Side-chain substitutions in a minibinder against a YHS domain-containing protein

The binder covered a surface of helices, short strands and loops on a YHS domain-containing protein from Fulvivirgaceae, where tyrosines and aliphatic side chains lay among basic residues. All structures and binding effects described here were computed from modelled interfaces, and none was measured.

Target sequence: MKTNRIFWIALFLCTKVFAQVDPIDKNNLGIGGYDLVAYFNAGKAMKGLPANATVYQGVTYQFINAENQKTFEADPTRYLPQYDGYCALAVSYGKKVSINPEVFKITNDKLYLFYYGKSGARTVNSLDTWNKSEPRLLKKADELWPKVTALKYKAGEGL

Starting binder sequence: SLIERISRIQERMHVALFLAVARSNAQNGPGVPDPAVDRLVDQVERADRRLEREKARLRALEQQ

A model of the two together, with the target as the first chain:
């Protein structure tokens, strides 16, 4: 039997949810309950379980297992997303916008989250735009963030 | 360079579209069609194709 690398990429990905989440929702759930450690250690967006939850600075974070929960508790700031979990592309343009927890990037050991939505049959993927000029956009976002953090954000409006 | 300037215009167009889609989805629900946004998508896609052709022409001139 030969080793093969046939991947079921299209089949397992065709049911993705395109719902945005507020970085902290009305119930104080962080990042839609997605496991912040899994982004780093598994390279995957994975929804955590209520049974494996930690409250950090008034926000509830959920994990896929007790090991990831303990990992977060040992060094929480290591795993928190940049820009308080708002869309990185939007921050580089001076805006706070919600994100899809399935759309992320790790750059220089830091977690960035992105908006991913639809208009009819067409998709808008803010990560695609980000990737075309990441060094410049990352610099802009970092420079603007102190000003952007003060902006009011209306939950559910995304802008 | 002129190619870089064109790329910055394309980026601003795509960000404007992204923000319009985000606002429409927040007001109307995820994925709900919005004719005004659909028209903007069409406009941005057409402009993007035109600007990509212009960048290709400029790159060809730089290789001479």
């Amino acid at each position: 039997m030969k080793t093969n690398r046939i991947f079921w990429i299209a089949l397992f990905l065709c049911t993705k949810v395109f719902a945005q989440v507020d970085p902290i929702d009305k119930n104080n759930l962080g990042i839609g309950g997605y496991d912040l450690v899994a982004y780093f250690n598994a390279g995957k967006a994975m929804k955590g379980l209520p049974a494996n939850a930690t409250v950090y600075q008034g926000v509830t974070y959920q994990f896929i297992n007790a090991e990831n929960q303990k990992t977060f508790e040992a060094d929480p700031t290591r795993y928190l997303p940049q820009y308080d979990g708002y869309c990185a592309l939007a921050v580089s343009y001076g805006k706070k916008v919600s994100i899809n927890p399935e759309v992320f990037k790790i750059t220089n050991d830091k977690l960035y989250l992105f908006y991913y939505g639809k208009s009819g049959a067409r998709t808008v993927n803010s990560l695609d735009t980000w990737n075309k000029s990441e060094p410049r956009l990352l610099k802009k976002a970092d420079e603007l963030w102190p000003k952007v953090t003060a902006l009011k954000y209306k939950a559910g409006e995304g802008l | 360079s002129l190619i870089e300037r064109i790329s910055r215009i394309q980026e601003r167009m795509h960000v404007a579209l992204f923000l319009a889609v985000a606002r429409s989805n927040a007001q109307n629900g995820p994925g709900v069609p919005d004719p005004a946004v659909d028209r903007l998508v069409d406009q941005v896609e057409r402009a993007d194709r035109r600007l990509e052709r212009e960048k290709a022409r400029l790159r060809a001139l730089e290789q001479q």

The 64-residue binder had two helices joined by a loop, and all residue numbers above 64 refer to the target. The first helix ran from target R136 and Y93 across to Y115 and E157, while the second lay against R122. Each design was built on, and compared with, the best design so far, called the baseline. Substitutions were carried forward only where stated.

P33S replaced a loop proline that grazed target G120. The design scored above the starting binder and became the baseline. S33 made only light contact with S119 and G120, so the contacts did not explain the gain, although removing proline may have let the loop settle more easily.

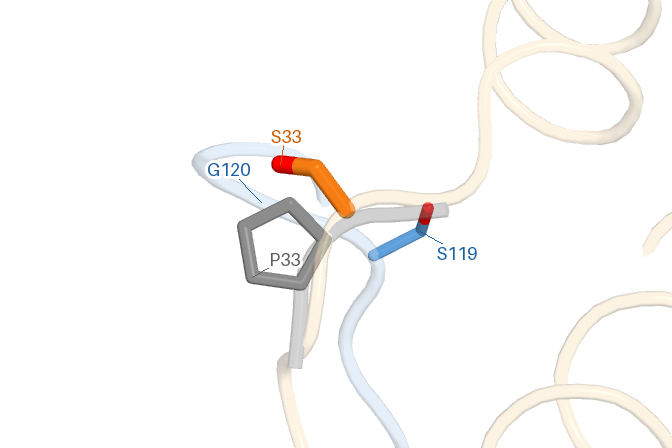
P33S beside target S119 and G120, with the old side chain in gray, the new one in orange and target residues in blue. Only one of the repeated predictions is pictured each time, with dashes for its possible hydrogen bonds; the text goes by what most predictions agree on, which may be fewer bonds.

F18M+V41F changed both helices. F18 had rested against target C87, L89, A90, V97, Y115, V124 and S126, and V41 against R122. Computed binding went up, and both substitutions joined P33S in the baseline. M18 kept only A90 and Y115, whereas F41 lay against R122 and T123. Binder V21 also reached Y115, though N25 lost its hydrogen bond there. An aromatic ring can cover an arginine side chain well, but neither substitution could be credited alone.

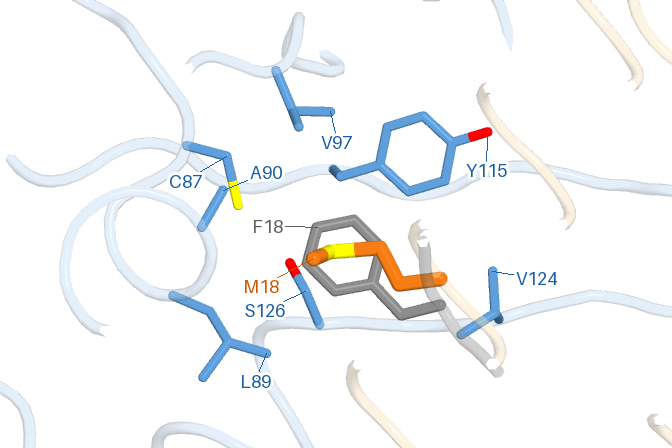
F18M with target C87, L89, A90, V97, Y115, V124 and S126.

V37T+D42Q altered a valine at the edge of target S119 and an aspartate that formed a salt bridge with R122. The calculation disfavored the pair. T37 remained peripheral, and neutral Q42 only brushed R122. Loss of the charge pair was a plausible cause, though both changes could have contributed.

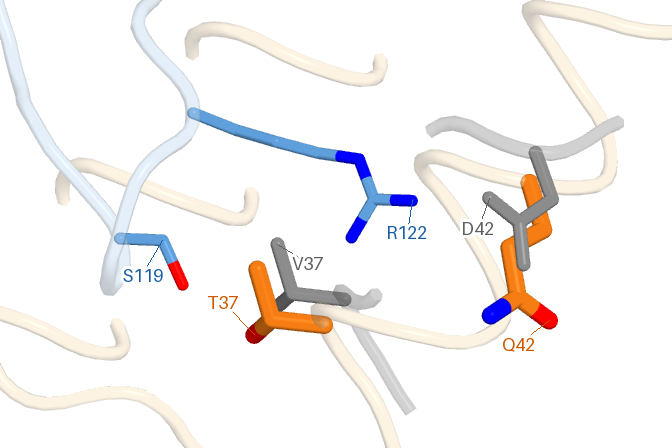
V37T and D42Q near target S119 and R122.

In V15W+M18S, the original valine contacted target L89 and Y93, and the methionine A90 and Y115. This design was far inferior by the score, and no reliable bound arrangement emerged. Tryptophan may have crowded the surface while the small, polar serine left a hydrophobic patch uncovered.

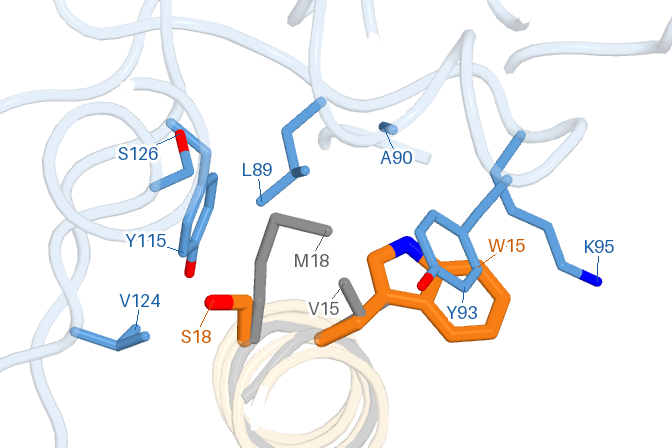
V15W and M18S, overlaid on the baseline pose, with target L89, A90, Y93 and Y115.

V21A+A22G shortened neighboring residues. V21 had contacted target Y115, G117, K118 and V124, while A22 touched Y115 and L159 and hydrogen-bonded to Y115 through its backbone. The result was a poorer predicted binder. A21 scarcely reached Y115, G22 only skimmed G156 and E157, and binder N25 lost its hydrogen bond to the K118 backbone. New contacts from binder E4 and H14 evidently did not offset the thinner packing, and glycine may also have weakened the helix.

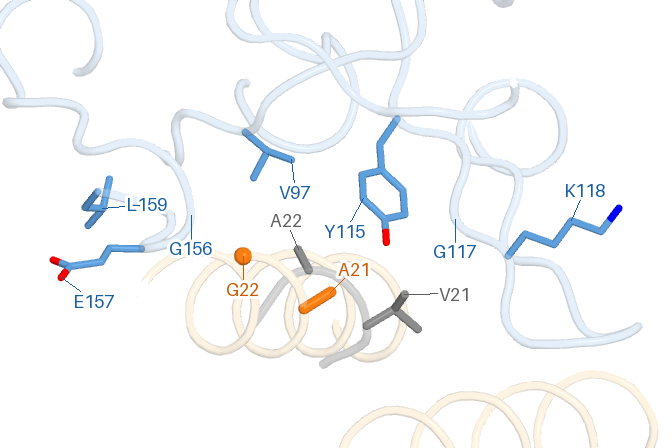
V21A and A22G with target Y115, G117, K118, G156, E157 and L159.

L19F+A26E replaced a leucine lying against target K95 and an alanine against E157. Computed binding fell sharply. F19 extended to V97 and L159, but binder V21 left Y115 and K118, and E26 made little contact with E157. Either a bulky ring displacing the helix or repulsion between glutamates could have been responsible.

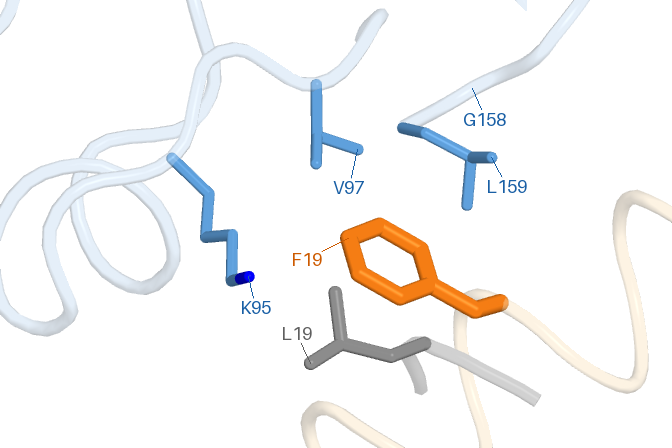
L19F with target K95, V97, G158 and L159.

V15A+A26E combined the same change beside target E157 with a shortening of the valine on L89 and Y93. It scored below the baseline. A15 retained Y93 but lost L89, and E26 only grazed K154. Reduced hydrophobic coverage was a likely contributor, but was not separated from the added charge.

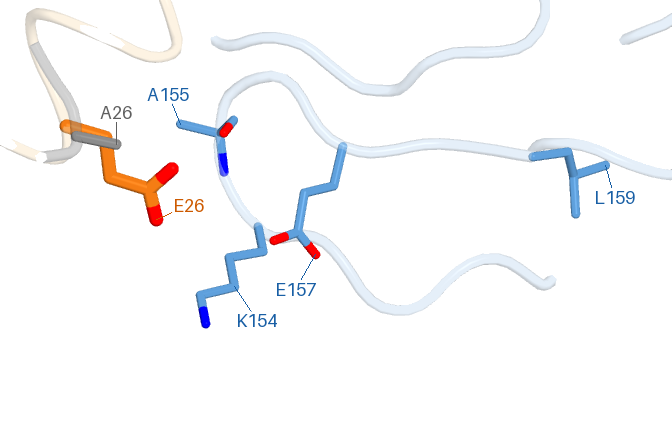
A26E near target K154, A155, E157 and L159.

L19F alone changed the leucine on target K95. The calculation strongly disfavored it, showing that this substitution sufficed for a large loss. F19 again touched K95, V97 and L159, while binder V21 again lost Y115 and K118, and the backbone hydrogen bond between binder G31 and target G120 disappeared. The ring apparently gained local contacts at the expense of the fit elsewhere.

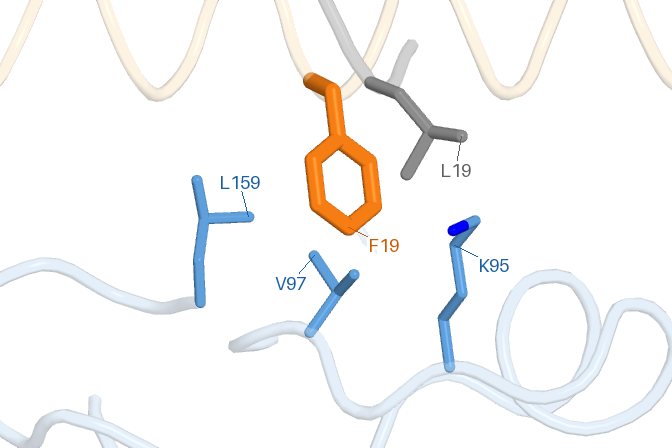
L19F beside target K95, V97 and L159.

R12Q replaced an arginine resting on target Y93. Computed binding was essentially unchanged. Q12 rested on the same ring, suggesting that this contact did not need a positive charge.

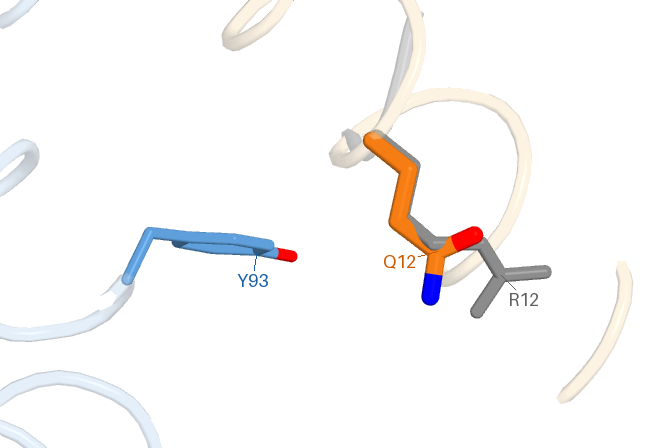
R12Q beside target Y93.

R8Q+M18F changed an arginine lying against the like-charged target R136 and restored phenylalanine in place of the methionine on A90 and Y115. The design scored level with the baseline. Q8 still touched R136, and F18 recovered its broad set of contacts. The hydrogen bond to Y115 passed from the binder's A22 backbone to N25. Barring offsetting effects, position 18 accepted either hydrophobic residue, which hinted that V41F had mattered in the earlier gain.

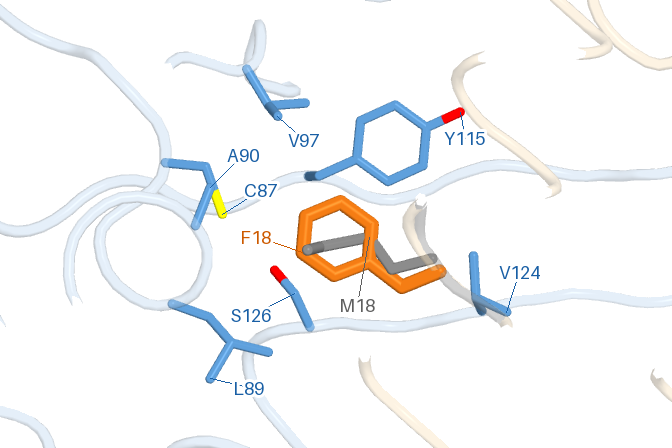
M18F with target C87, L89, A90, V97, Y115, V124 and S126.

R23Y substituted an arginine positioned near the positive charge of target K95. It was a much poorer predicted binder. Y23 lay against L159, the binder shifted on the target, and its V21 lost Y115, G117 and K118. As with L19F, an added ring in this region seemed to dislodge the helix, outweighing any relief of charge repulsion.

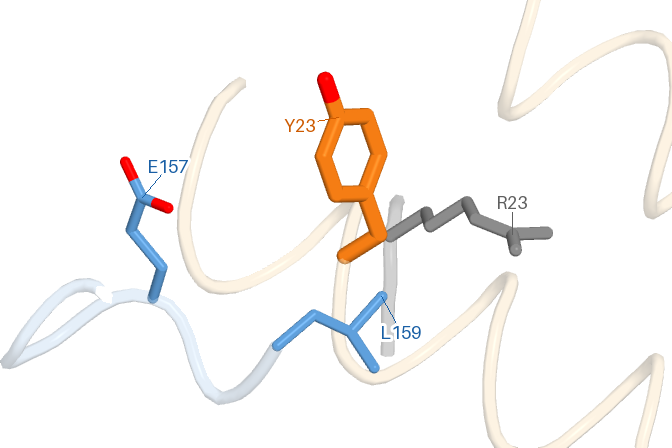
R23Y near target E157 and L159.

E11K reversed the charge of a glutamate that formed a salt bridge with target R136, hydrogen-bonded to Y93 and contacted L137. The design scored far below the baseline, and its position on the target was uncertain. Lysine probably turned attraction to R136 into repulsion.

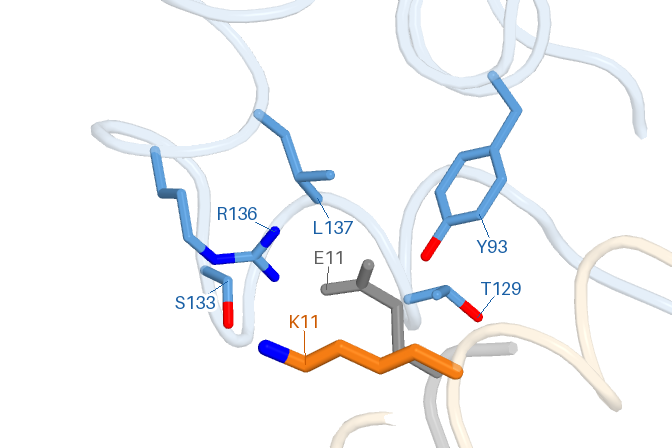
E11K, overlaid on the baseline pose, with target Y93, T129, S133, R136 and L137.

E11H placed histidine at the same site between target Y93 and R136. Computed binding went down, though less steeply than with lysine. H11 hydrogen-bonded to R136 and touched T129 and S133, but lacked the salt bridge and the bond to Y93. A largely neutral polar ring appeared to replace the carboxylate only in part.

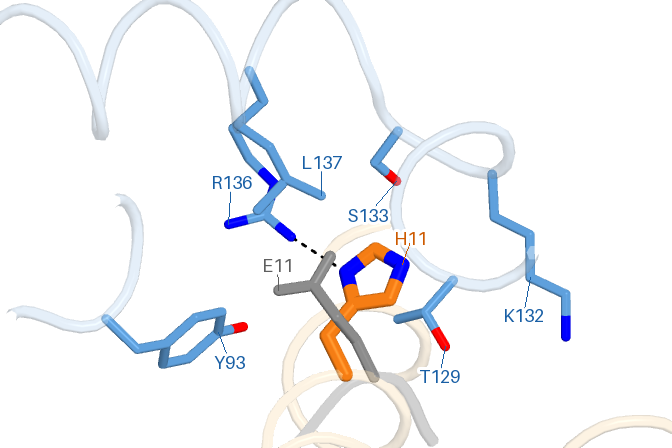
E11H with target Y93, T129, K132, S133, R136 and L137.

A26E+D38Q changed the alanine on target E157 and an aspartate whose backbone hydrogen-bonded to R122. The calculation gave it no clear advantage or penalty. E26 had no persistent target contact, while Q38 kept the backbone bond and added hydrogen bonds to S119 and R122. Both substitutions may have been tolerated, or their effects may have cancelled.

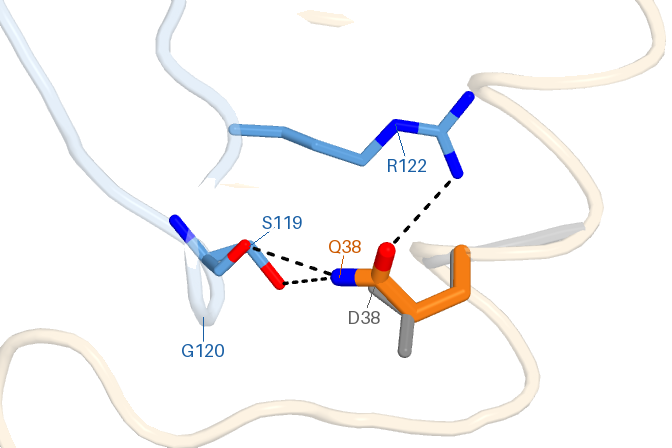
D38Q with target S119, G120 and R122.

R23K+D42E preserved the charges of the arginine near target K95 and the aspartate paired with R122. The design was inferior by the score. K23 only brushed L159, E42 formed no salt bridge, and the backbone hydrogen bonds from binder D34 and D38 were lost. The longer glutamate may have been poorly placed for R122, though an effect of R23K was not excluded.

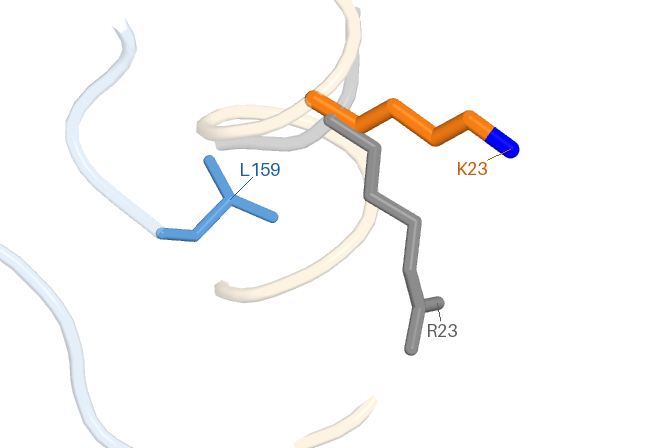
R23K near target L159.

V21G removed the side chain that contacted target Y115, G117, K118 and V124. It scored below the baseline. G21 hardly reached Y115, and binder N25 lost its bond to the K118 backbone, as in V21A+A22G. Valine's bulk likely helped seat this part of the helix.

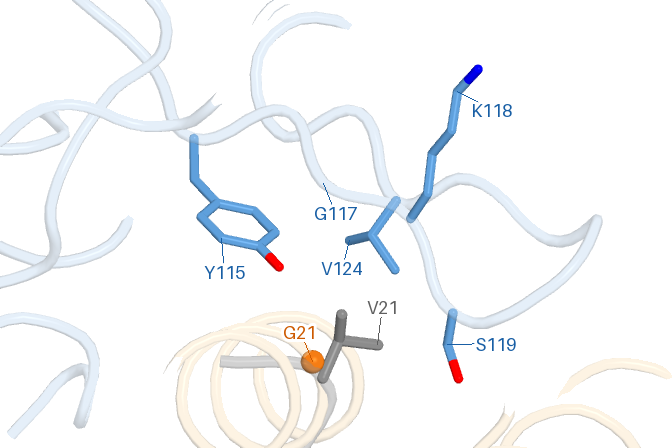
V21G with target Y115, G117, K118, S119 and V124.

E11R put arginine in place of the glutamate bonded to target Y93 and R136. Computed binding dropped heavily, and the model yielded no dependable placement. Together with lysine and histidine, this suggested that the site preferred a negative charge and tolerated a positive one least.

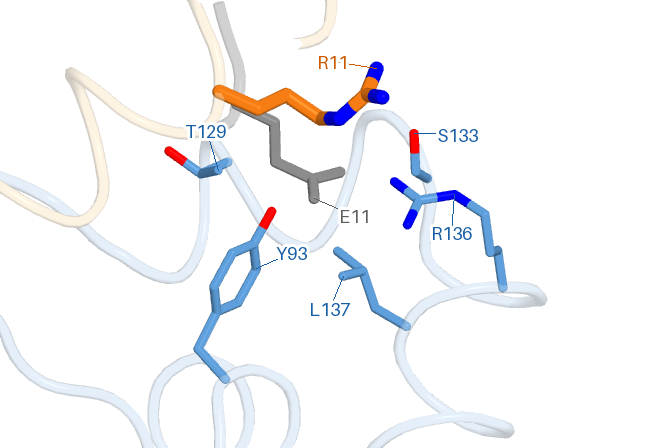
E11R, overlaid on the baseline pose, with target Y93, T129, S133, R136 and L137.

S33R replaced the loop serine at the fringe of target S119 and G120. The design scored about the same as the baseline. R33 was equally peripheral, consistent with the earlier gain arising from removal of proline rather than from a specific serine contact.

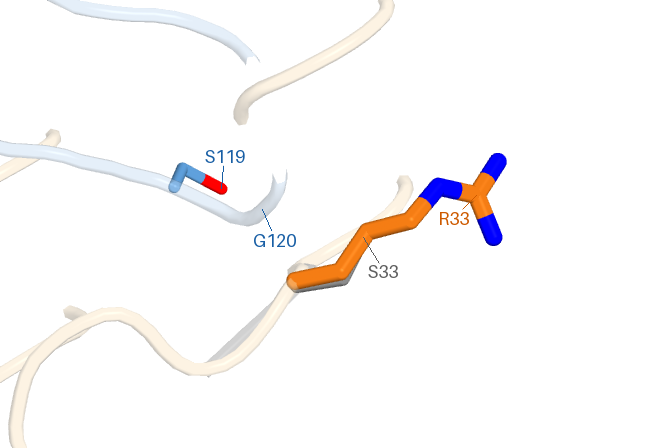
S33R near target S119 and G120.

The best design overall carried F18M+P33S+V41F. It was a far better predicted binder than the starting sequence, and its interface was modelled with confidence.

Best binder sequence: SLIERISRIQERMHVALMLAVARSNAQNGPGVSDPAVDRLFDQVERADRRLEREKARLRALEQQ

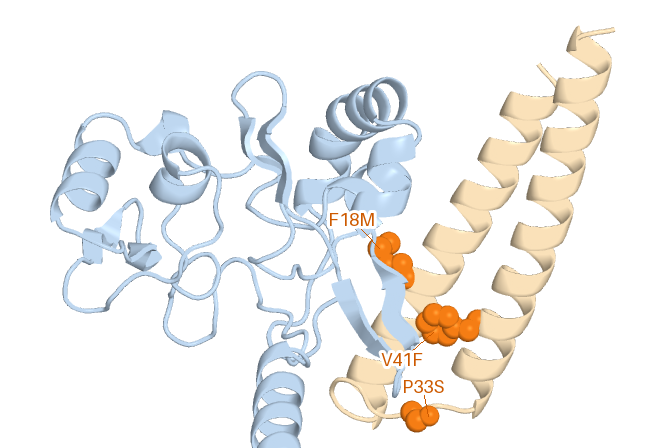
The whole final complex, with the target in pale blue, the binder in pale orange and side chains that differ from the start as orange spheres.

On the first helix, the predictions favored glutamate at position 11 to engage target R136 and Y93, and valine at 21 against Y115 and the adjoining strands. They favored leucine over phenylalanine at 19, beside K95. Paired substitutions gave less direct support to valine at 15, methionine or phenylalanine at 18, and alanine at 22. Around target R122, the favored arrangement had phenylalanine at 41 and aspartate at 42, neither tested alone, alongside the unvaried salt bridge from E45. Serine or arginine was preferred to proline at 33, and positions 8 and 12 appeared to accept glutamine.

The predictions argued against a positive charge at 11, aromatic rings at 19 or 23, and trimming the side chain at 21. Overall, they favored matching the target's arginines with well-placed acids and covering its hydrophobic patch with side chains that left the first helix seated against Y115 and K118.